# Fitting a minibinder to a SnoaL-like protein

The surface this binder covers on its target, a SnoaL-like domain-containing protein, is built from strands, part of a helix and neighboring loops, and mixes hydrophobic side chains with charged ones. The binder is a helical protein of 68 residues. All structures and binding effects described here are computed, not measured.

Target sequence: MSIELPKPIADYVAANARLDADAMLKPFAADAVFLDNGKRFEGHDEIRKLFEEEVIAVKAVFMPEAIRREDGQVVVEGPAHGDFPGSPIRFTYRFTLETDAIKALEVTA

Starting binder: SRLSSREIVEALFRESELVRELMERFGVTPEDVVRAMSLDELEEIRRRGPGVFSVLRLIKKALEAMAQ

A model of the two together, with the target as the first chain:
Amino acid sequence: MSIELPKPIADYVAANARLDADAMLKPFAADAVFLDNGKRFEGHDEIRKLFEEEVIAVKAVFMPEAIRREDGQVVVEGPAHGDFPGSPIRFTYRFTLETDAIKALEVTA
Amino acid sequence: SRLSSREIVEALFRESELVRELMERFGVTPEDVVRAMSLDELEEIRRRGPGVFSVLRLIKKALEAMAQ
């Protein structure tokens, strides 16, 4: 199964598959906002901690299955596999892109 | 005054649909969470608001403690 993803999103997905926090952060704008079910992480320092302390801690790897554009956002859905019971769980990622970078990302499940 | 671990878990369960849904899906009770997580960890989760990844970590810890 192959889904064409905008470059910054493809870069994030590839880095996440390697559980590489630095590479996961690289597509994010310096002032980007990550919303984890409404919980706000602003800027690279806070987002890096989220990746290291939360995402990688459970080895969560998002595997895109569907993509659509909605309200100026790129919405990507698919399973997240990881070291947690009931894996995989379906996630919805809502990306706001600016100048080939991720300006905002909201994750819900 | 500082809430107890149980009071925090009950508040998370009451306040967050995400916490309710995932705890119910995986059969995790408030008692399981209290047993598995420190007061400091629970306070942090509540202060920041429970996100998908923090709730998944909470479930994982609770189930791991139950398997001990």

Each candidate makes substitutions in the template, the best binder so far.

## 1. Positions 53 and 63

Would p.Phe53Trp with p.Leu63Tyr tighten or loosen the grip on the target?

Prediction: Loosen it, so the template stays.

Both positions lie in binder helix 5. Phe53 nestles among target Asp36, Glu54, Val55, Ala60, Phe91 and Val107, while Leu63 rests on target Pro85. The candidate cannot be placed reliably. Its larger rings may crowd the interface, though either substitution could be responsible.

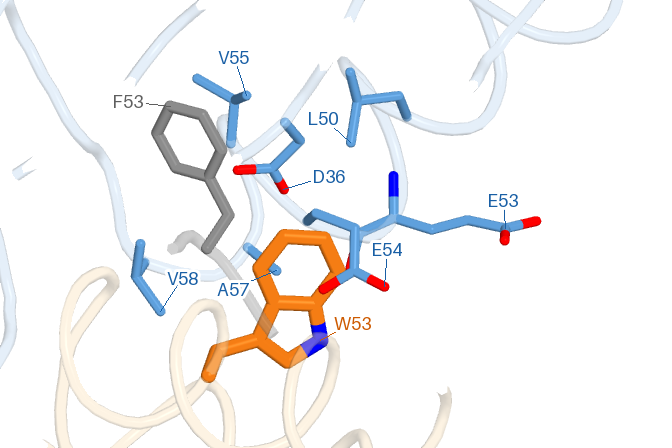
The p.Phe53Trp substitution is overlaid on the template's pose, with the old side chain gray, the new one orange and target residues, including Asp36, Glu54 and Val55, blue. The close-ups each come from a single predicted structure, whose polar contacts are dashed; a bond that most other predictions lack is treated as absent in the text.

## 2. Positions 22, 46 and 54

Is binding preserved, improved or reduced following p.Leu22Gln, p.Arg46Leu and p.Ser54Ala?

Prediction: Improved. All three enter the template.

In helix 5, Ser54 only grazes the target, whereas Ala54 makes a backbone hydrogen bond to target Glu54. Binder Arg57 loses its salt bridge to that glutamate. Positions 22 (helix 2) and 46 (helix 4) have no consistent contact before or after, and this candidate alone cannot apportion the credit.

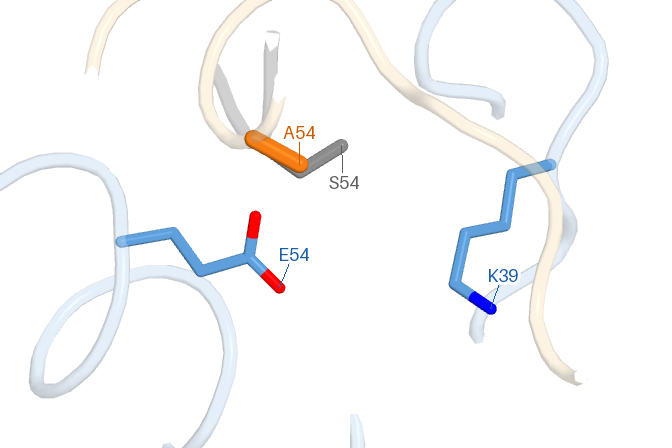
The p.Ser54Ala substitution appears beside target Lys39 and Glu54.

## 3. Position 50

Does the p.Pro50Gly candidate bind more tightly than the template?

Prediction: No, about as tightly. Proline stays.

In the loop before helix 5, Pro50 brushes target Asn37, and the more flexible glycine forms a backbone hydrogen bond to it. Binder Arg47 gains a hydrogen bond to target Lys39, but binder Arg48 and Val52 lose some packing, and binder Glu44 approaches the like-charged target Glu53 and Glu54. These effects may cancel.

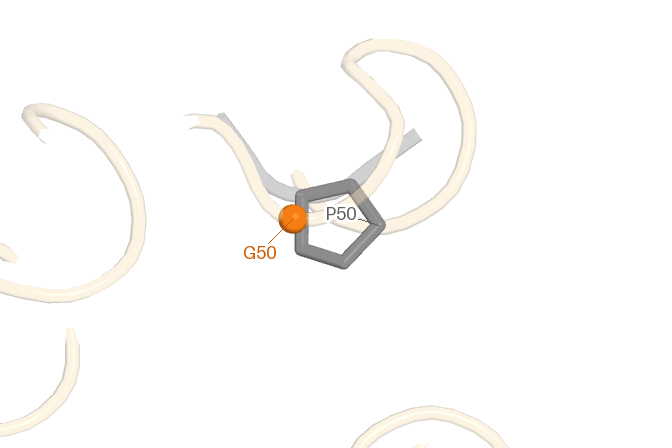
The p.Pro50Gly substitution has no target residue near enough to draw.

## 4. Position 51

How is binding affected by p.Gly51His?

Prediction: Negatively. Glycine stays.

This loop glycine lightly touches target Asp36 and Asn37, and histidine leaves the binding arrangement uncertain. There may be little room for a ring, or the loop may need backbone angles that suit glycine.

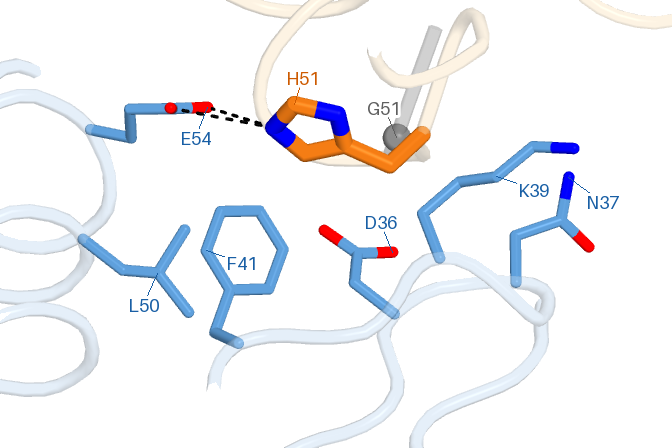
The p.Gly51His substitution is shown with target Asp36, Asn37, Lys39 and Phe41.

## 5. Positions 60 and 66

How does a candidate with p.Lys60Arg and p.Met66Arg compare with the template?

Prediction: It probably outperforms the template, and it takes its place.

In helix 5, Lys60 packs against target Asp83 and Pro85, forming a salt bridge with Asp83 and a hydrogen bond to its backbone. Arg60 keeps the hydrogen bond and the Pro85 contact. Neither residue at binder position 66 engages the target steadily, so the contacts do not explain the gain.

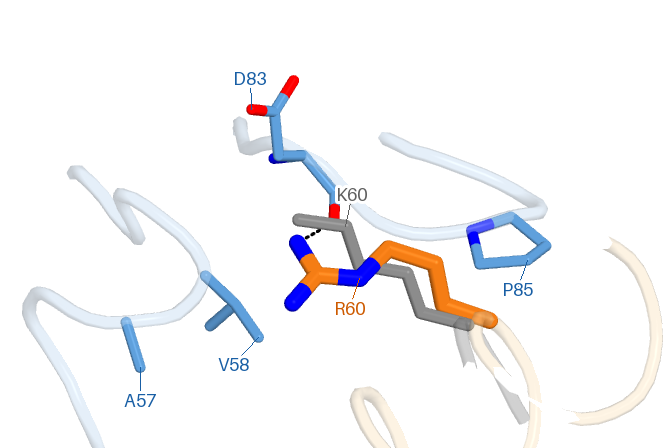
The p.Lys60Arg substitution appears beside target Asp83 and Pro85.

## 6. Positions 46 and 60

With p.Leu46Arg and p.Arg60Lys, does the binder become less sticky toward the target?

Prediction: No, about equally sticky. The template stands.

Lys60 recovers its packing and salt bridge with target Asp83, while binder position 46 still has no steady partner. Restoring that salt bridge brings no evident net benefit in this pairing.

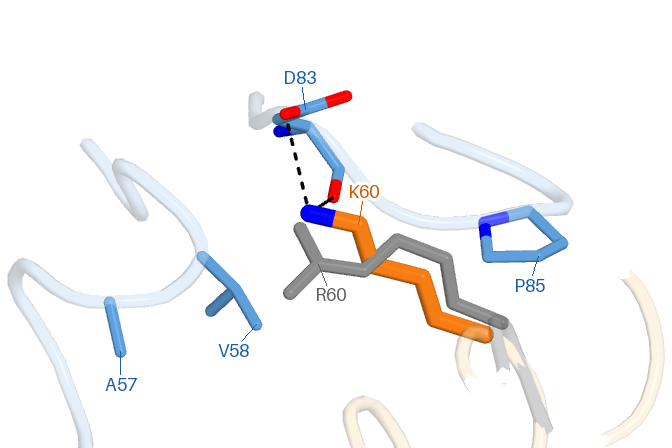
The p.Arg60Lys substitution is shown with target Asp83 and Pro85.

## 7. Positions 52 and 53

Would p.Val52Asn with p.Phe53Val tighten or loosen the grip?

Prediction: Loosen it greatly. Neither is kept.

Val52, early in helix 5, lies against target Phe91, Thr108 and Ala109, and its backbone hydrogen-bonds to target Asp36. Making it polar while shrinking its aromatic neighbor leaves no dependable placement, probably because too much hydrophobic packing is removed.

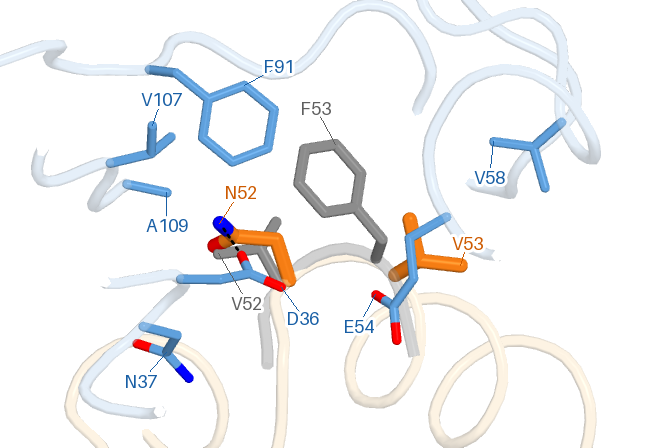
The p.Val52Asn and p.Phe53Val substitutions appear with target Asp36, Glu54 and Phe91.

## 8. Positions 56, 60 and 63

Is binding preserved, improved or reduced following p.Leu56His, p.Arg60Ile and p.Leu63Lys?

Prediction: Sharply reduced. The template stands.

These helix 5 positions meet one target loop: Leu56 touches its Phe84, Arg60 its Asp83 and Pro85, and Leu63 its Pro85. The candidate finds no convincing fit. Polar replacements for the leucines and loss of arginine's hydrogen bond could each contribute.

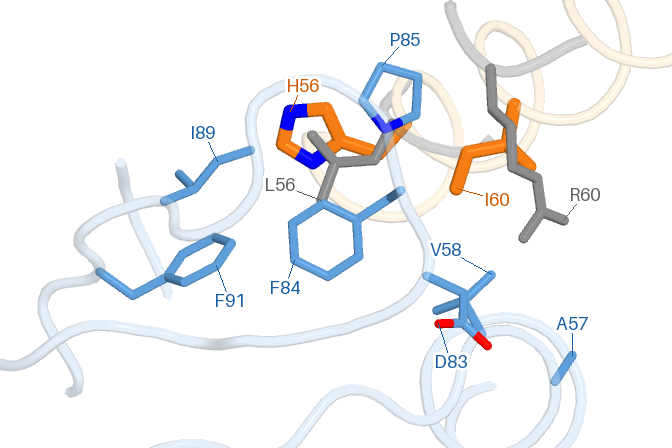
The p.Arg60Ile and p.Leu56His substitutions appear with target Asp83, Phe84 and Pro85.

## 9. Positions 52 and 60

Does the candidate with p.Val52Ile and p.Arg60Lys bind more tightly than the template?

Prediction: No, about as tightly. Neither is adopted.

Ile52 retains valine's contacts and also reaches target Asn37 and Val107. Lys60 gains a salt bridge with target Asp83 but lacks arginine's hydrogen bond to its backbone. A slightly larger hydrophobic side chain seems tolerated at binder position 52.

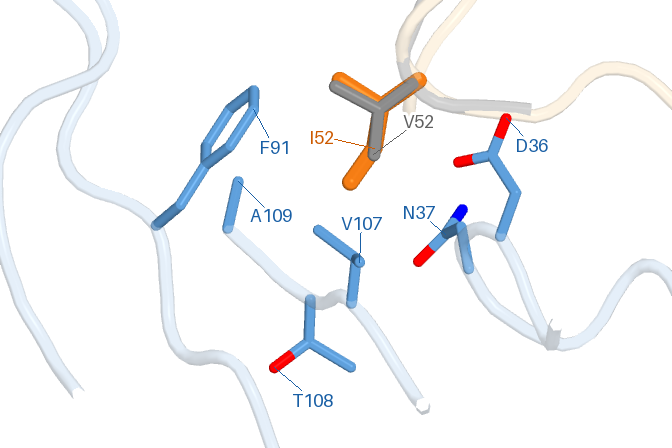
The p.Val52Ile substitution is shown with target Asn37, Phe91 and Val107.

## 10. Position 22

How is binding affected by p.Gln22Leu?

Prediction: Negatively. Glutamine stays.

Binder Gln22 only skims target Ile89, and leucine makes no lasting contact, so the interface offers little explanation. This lone reversal suggests that glutamine contributes to the gain in candidate 2, perhaps because a polar group suits this part of helix 2.

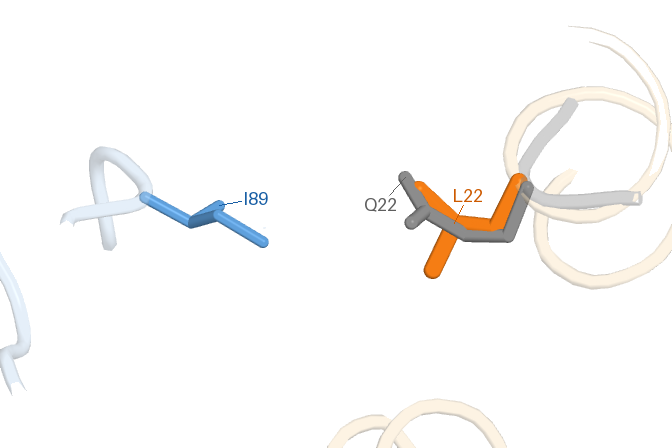
The p.Gln22Leu substitution appears beside target Ile89.

## 11. Position 60

How does the p.Arg60Leu candidate compare with the template?

Prediction: It probably underperforms. Arginine stays.

Leucine packs against target Val58, Asp83 and Pro85, but its side chain cannot hydrogen-bond to the Asp83 backbone as arginine does. Extra packing apparently cannot replace a positively charged donor beside this acidic residue.

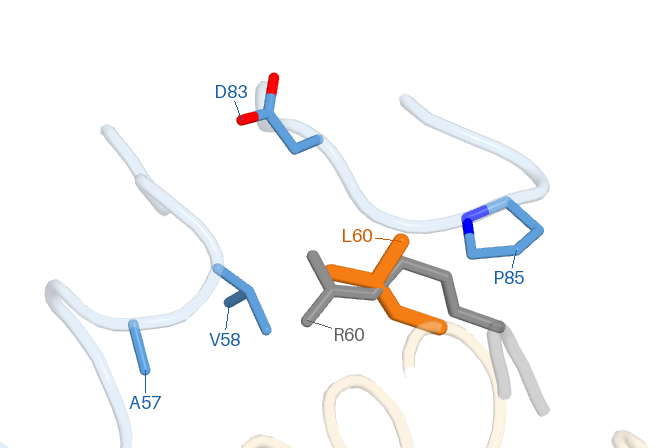
The p.Arg60Leu substitution is shown with target Val58, Asp83 and Pro85.

## 12. Positions 18, 25 and 54

With p.Leu18Ile, p.Arg25Ile and p.Ala54Lys, does the binder become less sticky?

Prediction: Yes, much less sticky. None is kept.

In helix 2, Ile18 makes fuller contact with target Asn37 than leucine does, while Ile25 loses arginine's glancing touch on target Gly86. Lys54 turns alanine's faint contact with target Glu54 into packing, a backbone hydrogen bond and a salt bridge. Binder Pro50 loses the hydrogen bond it makes to target Asn37 in this template, but the contacts hardly explain so large a drop.

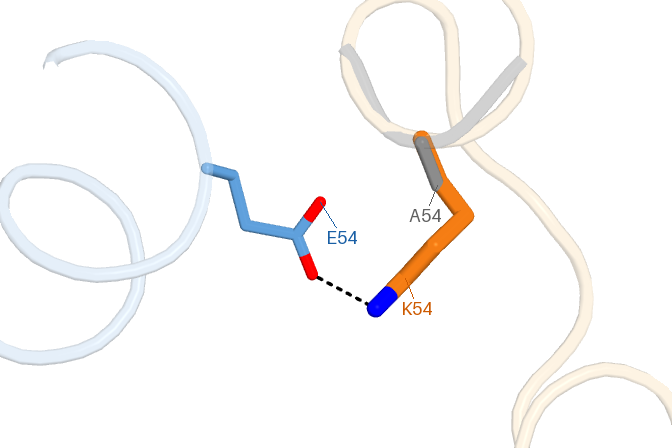
The p.Ala54Lys substitution appears beside target Glu54.

## 13. Position 50

Would p.Pro50Ala tighten or loosen the grip?

Prediction: Tighten it. Alanine joins the template.

The backbone hydrogen bond to target Asn37 persists, and binder Phe53 now also reaches target Leu50. Alanine may relax proline's constraint enough to seat helix 5 better, without the floppiness of glycine, which brings no gain in candidate 3.

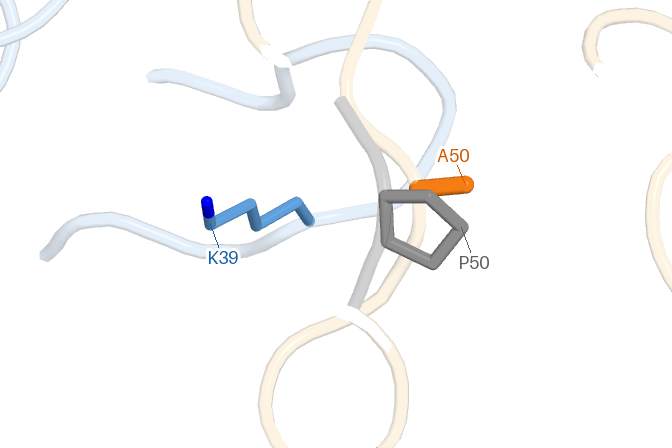
The p.Pro50Ala substitution is shown near target Lys39.

## 14. Position 60

Is binding preserved, improved or reduced following p.Arg60Lys alone?

Prediction: Reduced. Arginine stays.

Here both residues form a salt bridge with target Asp83, hydrogen-bond to its backbone and touch target Pro85. With lysine, however, binder Phe53 loses target Leu50. Arginine may position the helix better, although candidates 6 and 9 suggest that its advantage depends on the surrounding sequence.

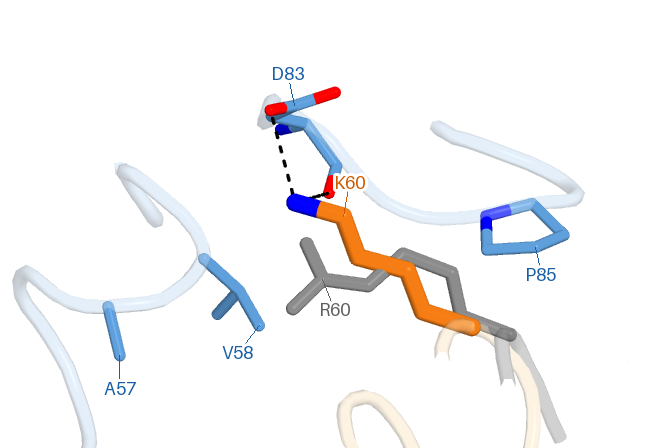
The p.Arg60Lys substitution appears with target Ala57, Val58, Asp83 and Pro85.

## 15. Position 56

Does the p.Leu56Trp candidate bind more tightly than the template?

Prediction: No, far less tightly. Leucine stays.

Binder Leu56 sits against target Phe84, and with tryptophan no reliable complex emerges. Both side chains are hydrophobic, so size and shape are the likely problem: the rigid double ring may prop the helix away from the target.

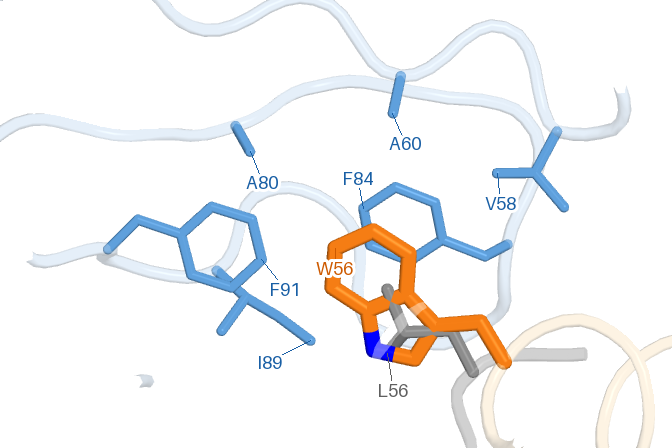
The p.Leu56Trp substitution is shown with target Phe84, Ile89 and Phe91.

## 16. Position 46

How is binding affected by p.Leu46Tyr?

Prediction: Positively. Tyrosine joins the template.

Neither residue holds a steady target contact, but nearby binder Arg48 gains a hydrogen bond to the backbone of target Arg40. The benefit may be indirect, through a shift in how helix 4 sits.

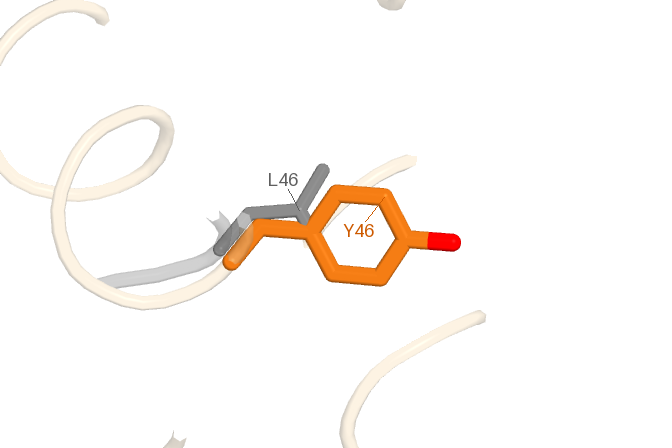
The p.Leu46Tyr substitution has no target residue near enough to draw.

## 17. Positions 52, 56 and 57

How does a candidate with p.Val52His, p.Leu56Phe and p.Arg57Tyr compare with the template?

Prediction: It probably underperforms by a wide margin. None is kept.

The binder docks differently. His52 leaves valine's site by target Phe91 and engages target Asp36 and Glu54. Phe56 trades target Phe84 and Ile89 for Asp36, Asn37 and Phe91. Tyr57 lands on target Pro85 and Gly86, whereas arginine only brushes target Val58. The new rings probably cannot all fit the original arrangement.

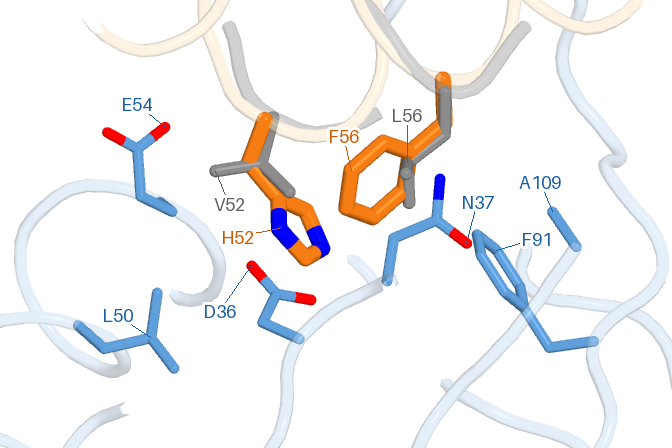
The p.Val52His and p.Leu56Phe substitutions appear with target Asp36, Glu54 and Phe91, with the template overlaid on the candidate's pose.

## 18. Position 52

With p.Val52Asn alone, does the binder become less sticky?

Prediction: Yes, far less sticky. Valine stays.

Asparagine adds hydrogen bonds to target Asp36 and the Val107 backbone, but gives up packing against target Thr108 and Ala109. Binder Arg48 and Ala50 also lose their target contacts. New hydrogen bonds apparently cannot repay the lost packing and the cost of removing an amide from water.

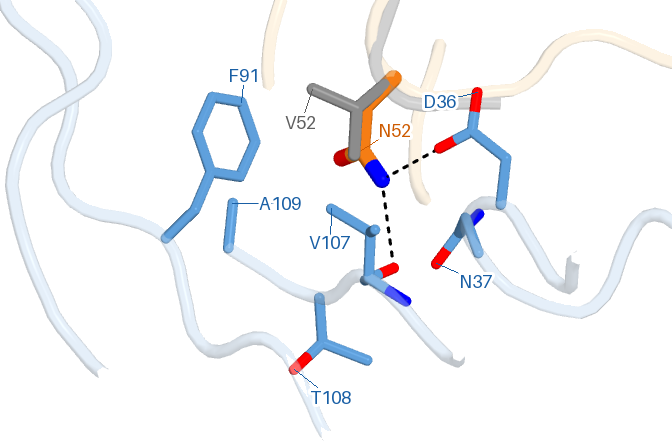
The p.Val52Asn substitution is shown with target Asp36, Phe91, Val107 and Ala109.

## What this target wants from a binder

The best design is candidate 16, with a confidently modelled interface and far better predicted binding than the start. It carries p.Leu22Gln, p.Arg46Tyr, p.Pro50Ala, p.Ser54Ala, p.Lys60Arg and p.Met66Arg.

Final binder: SRLSSREIVEALFRESELVREQMERFGVTPEDVVRAMSLDELEEIYRRGAGVFAVLRLIRKALEARAQ

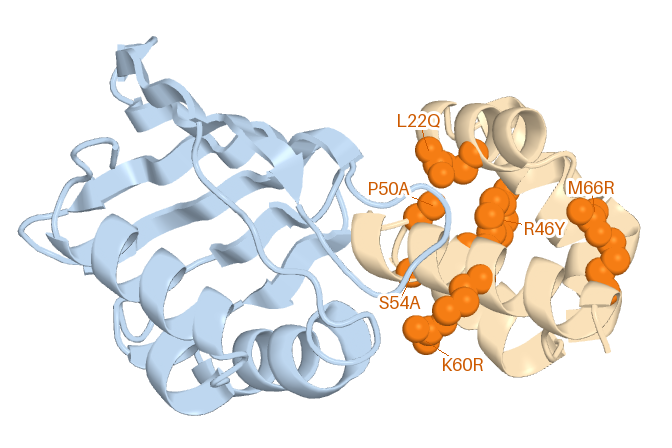
The whole final complex shows the target in pale blue, the binder in pale orange and side chains that differ from the start as orange spheres.

The predictions favor a closely fitted hydrophobic face on binder helix 5. Position 52 suits valine, and apparently isoleucine, against the target's strands. Phe53 spans target Phe91 and the helix bearing Leu50 and Val55, though it is never varied alone. Leu56 meets target Phe84 and Ile89, while Ile59 and Leu63, with Phe26 from helix 2, cover target Pro85.

Beside that face, they favor arginine at binder position 60, pairing with target Asp83 and hydrogen-bonding to the backbones of target Ala57 and Asp83. Small Ala50 and Gly51 suit the binder's loop, near where its Arg48 holds target Lys39 and Arg40. Binder Gln22 and Tyr46 are favored despite little or no direct contact.

The predictions argue against polar residues at binder position 52, histidine at 51, tryptophan at 56 and leucine at 60. They also caution against combining larger rings along helix 5, or assuming that an added hydrogen bond or salt bridge means tighter predicted binding.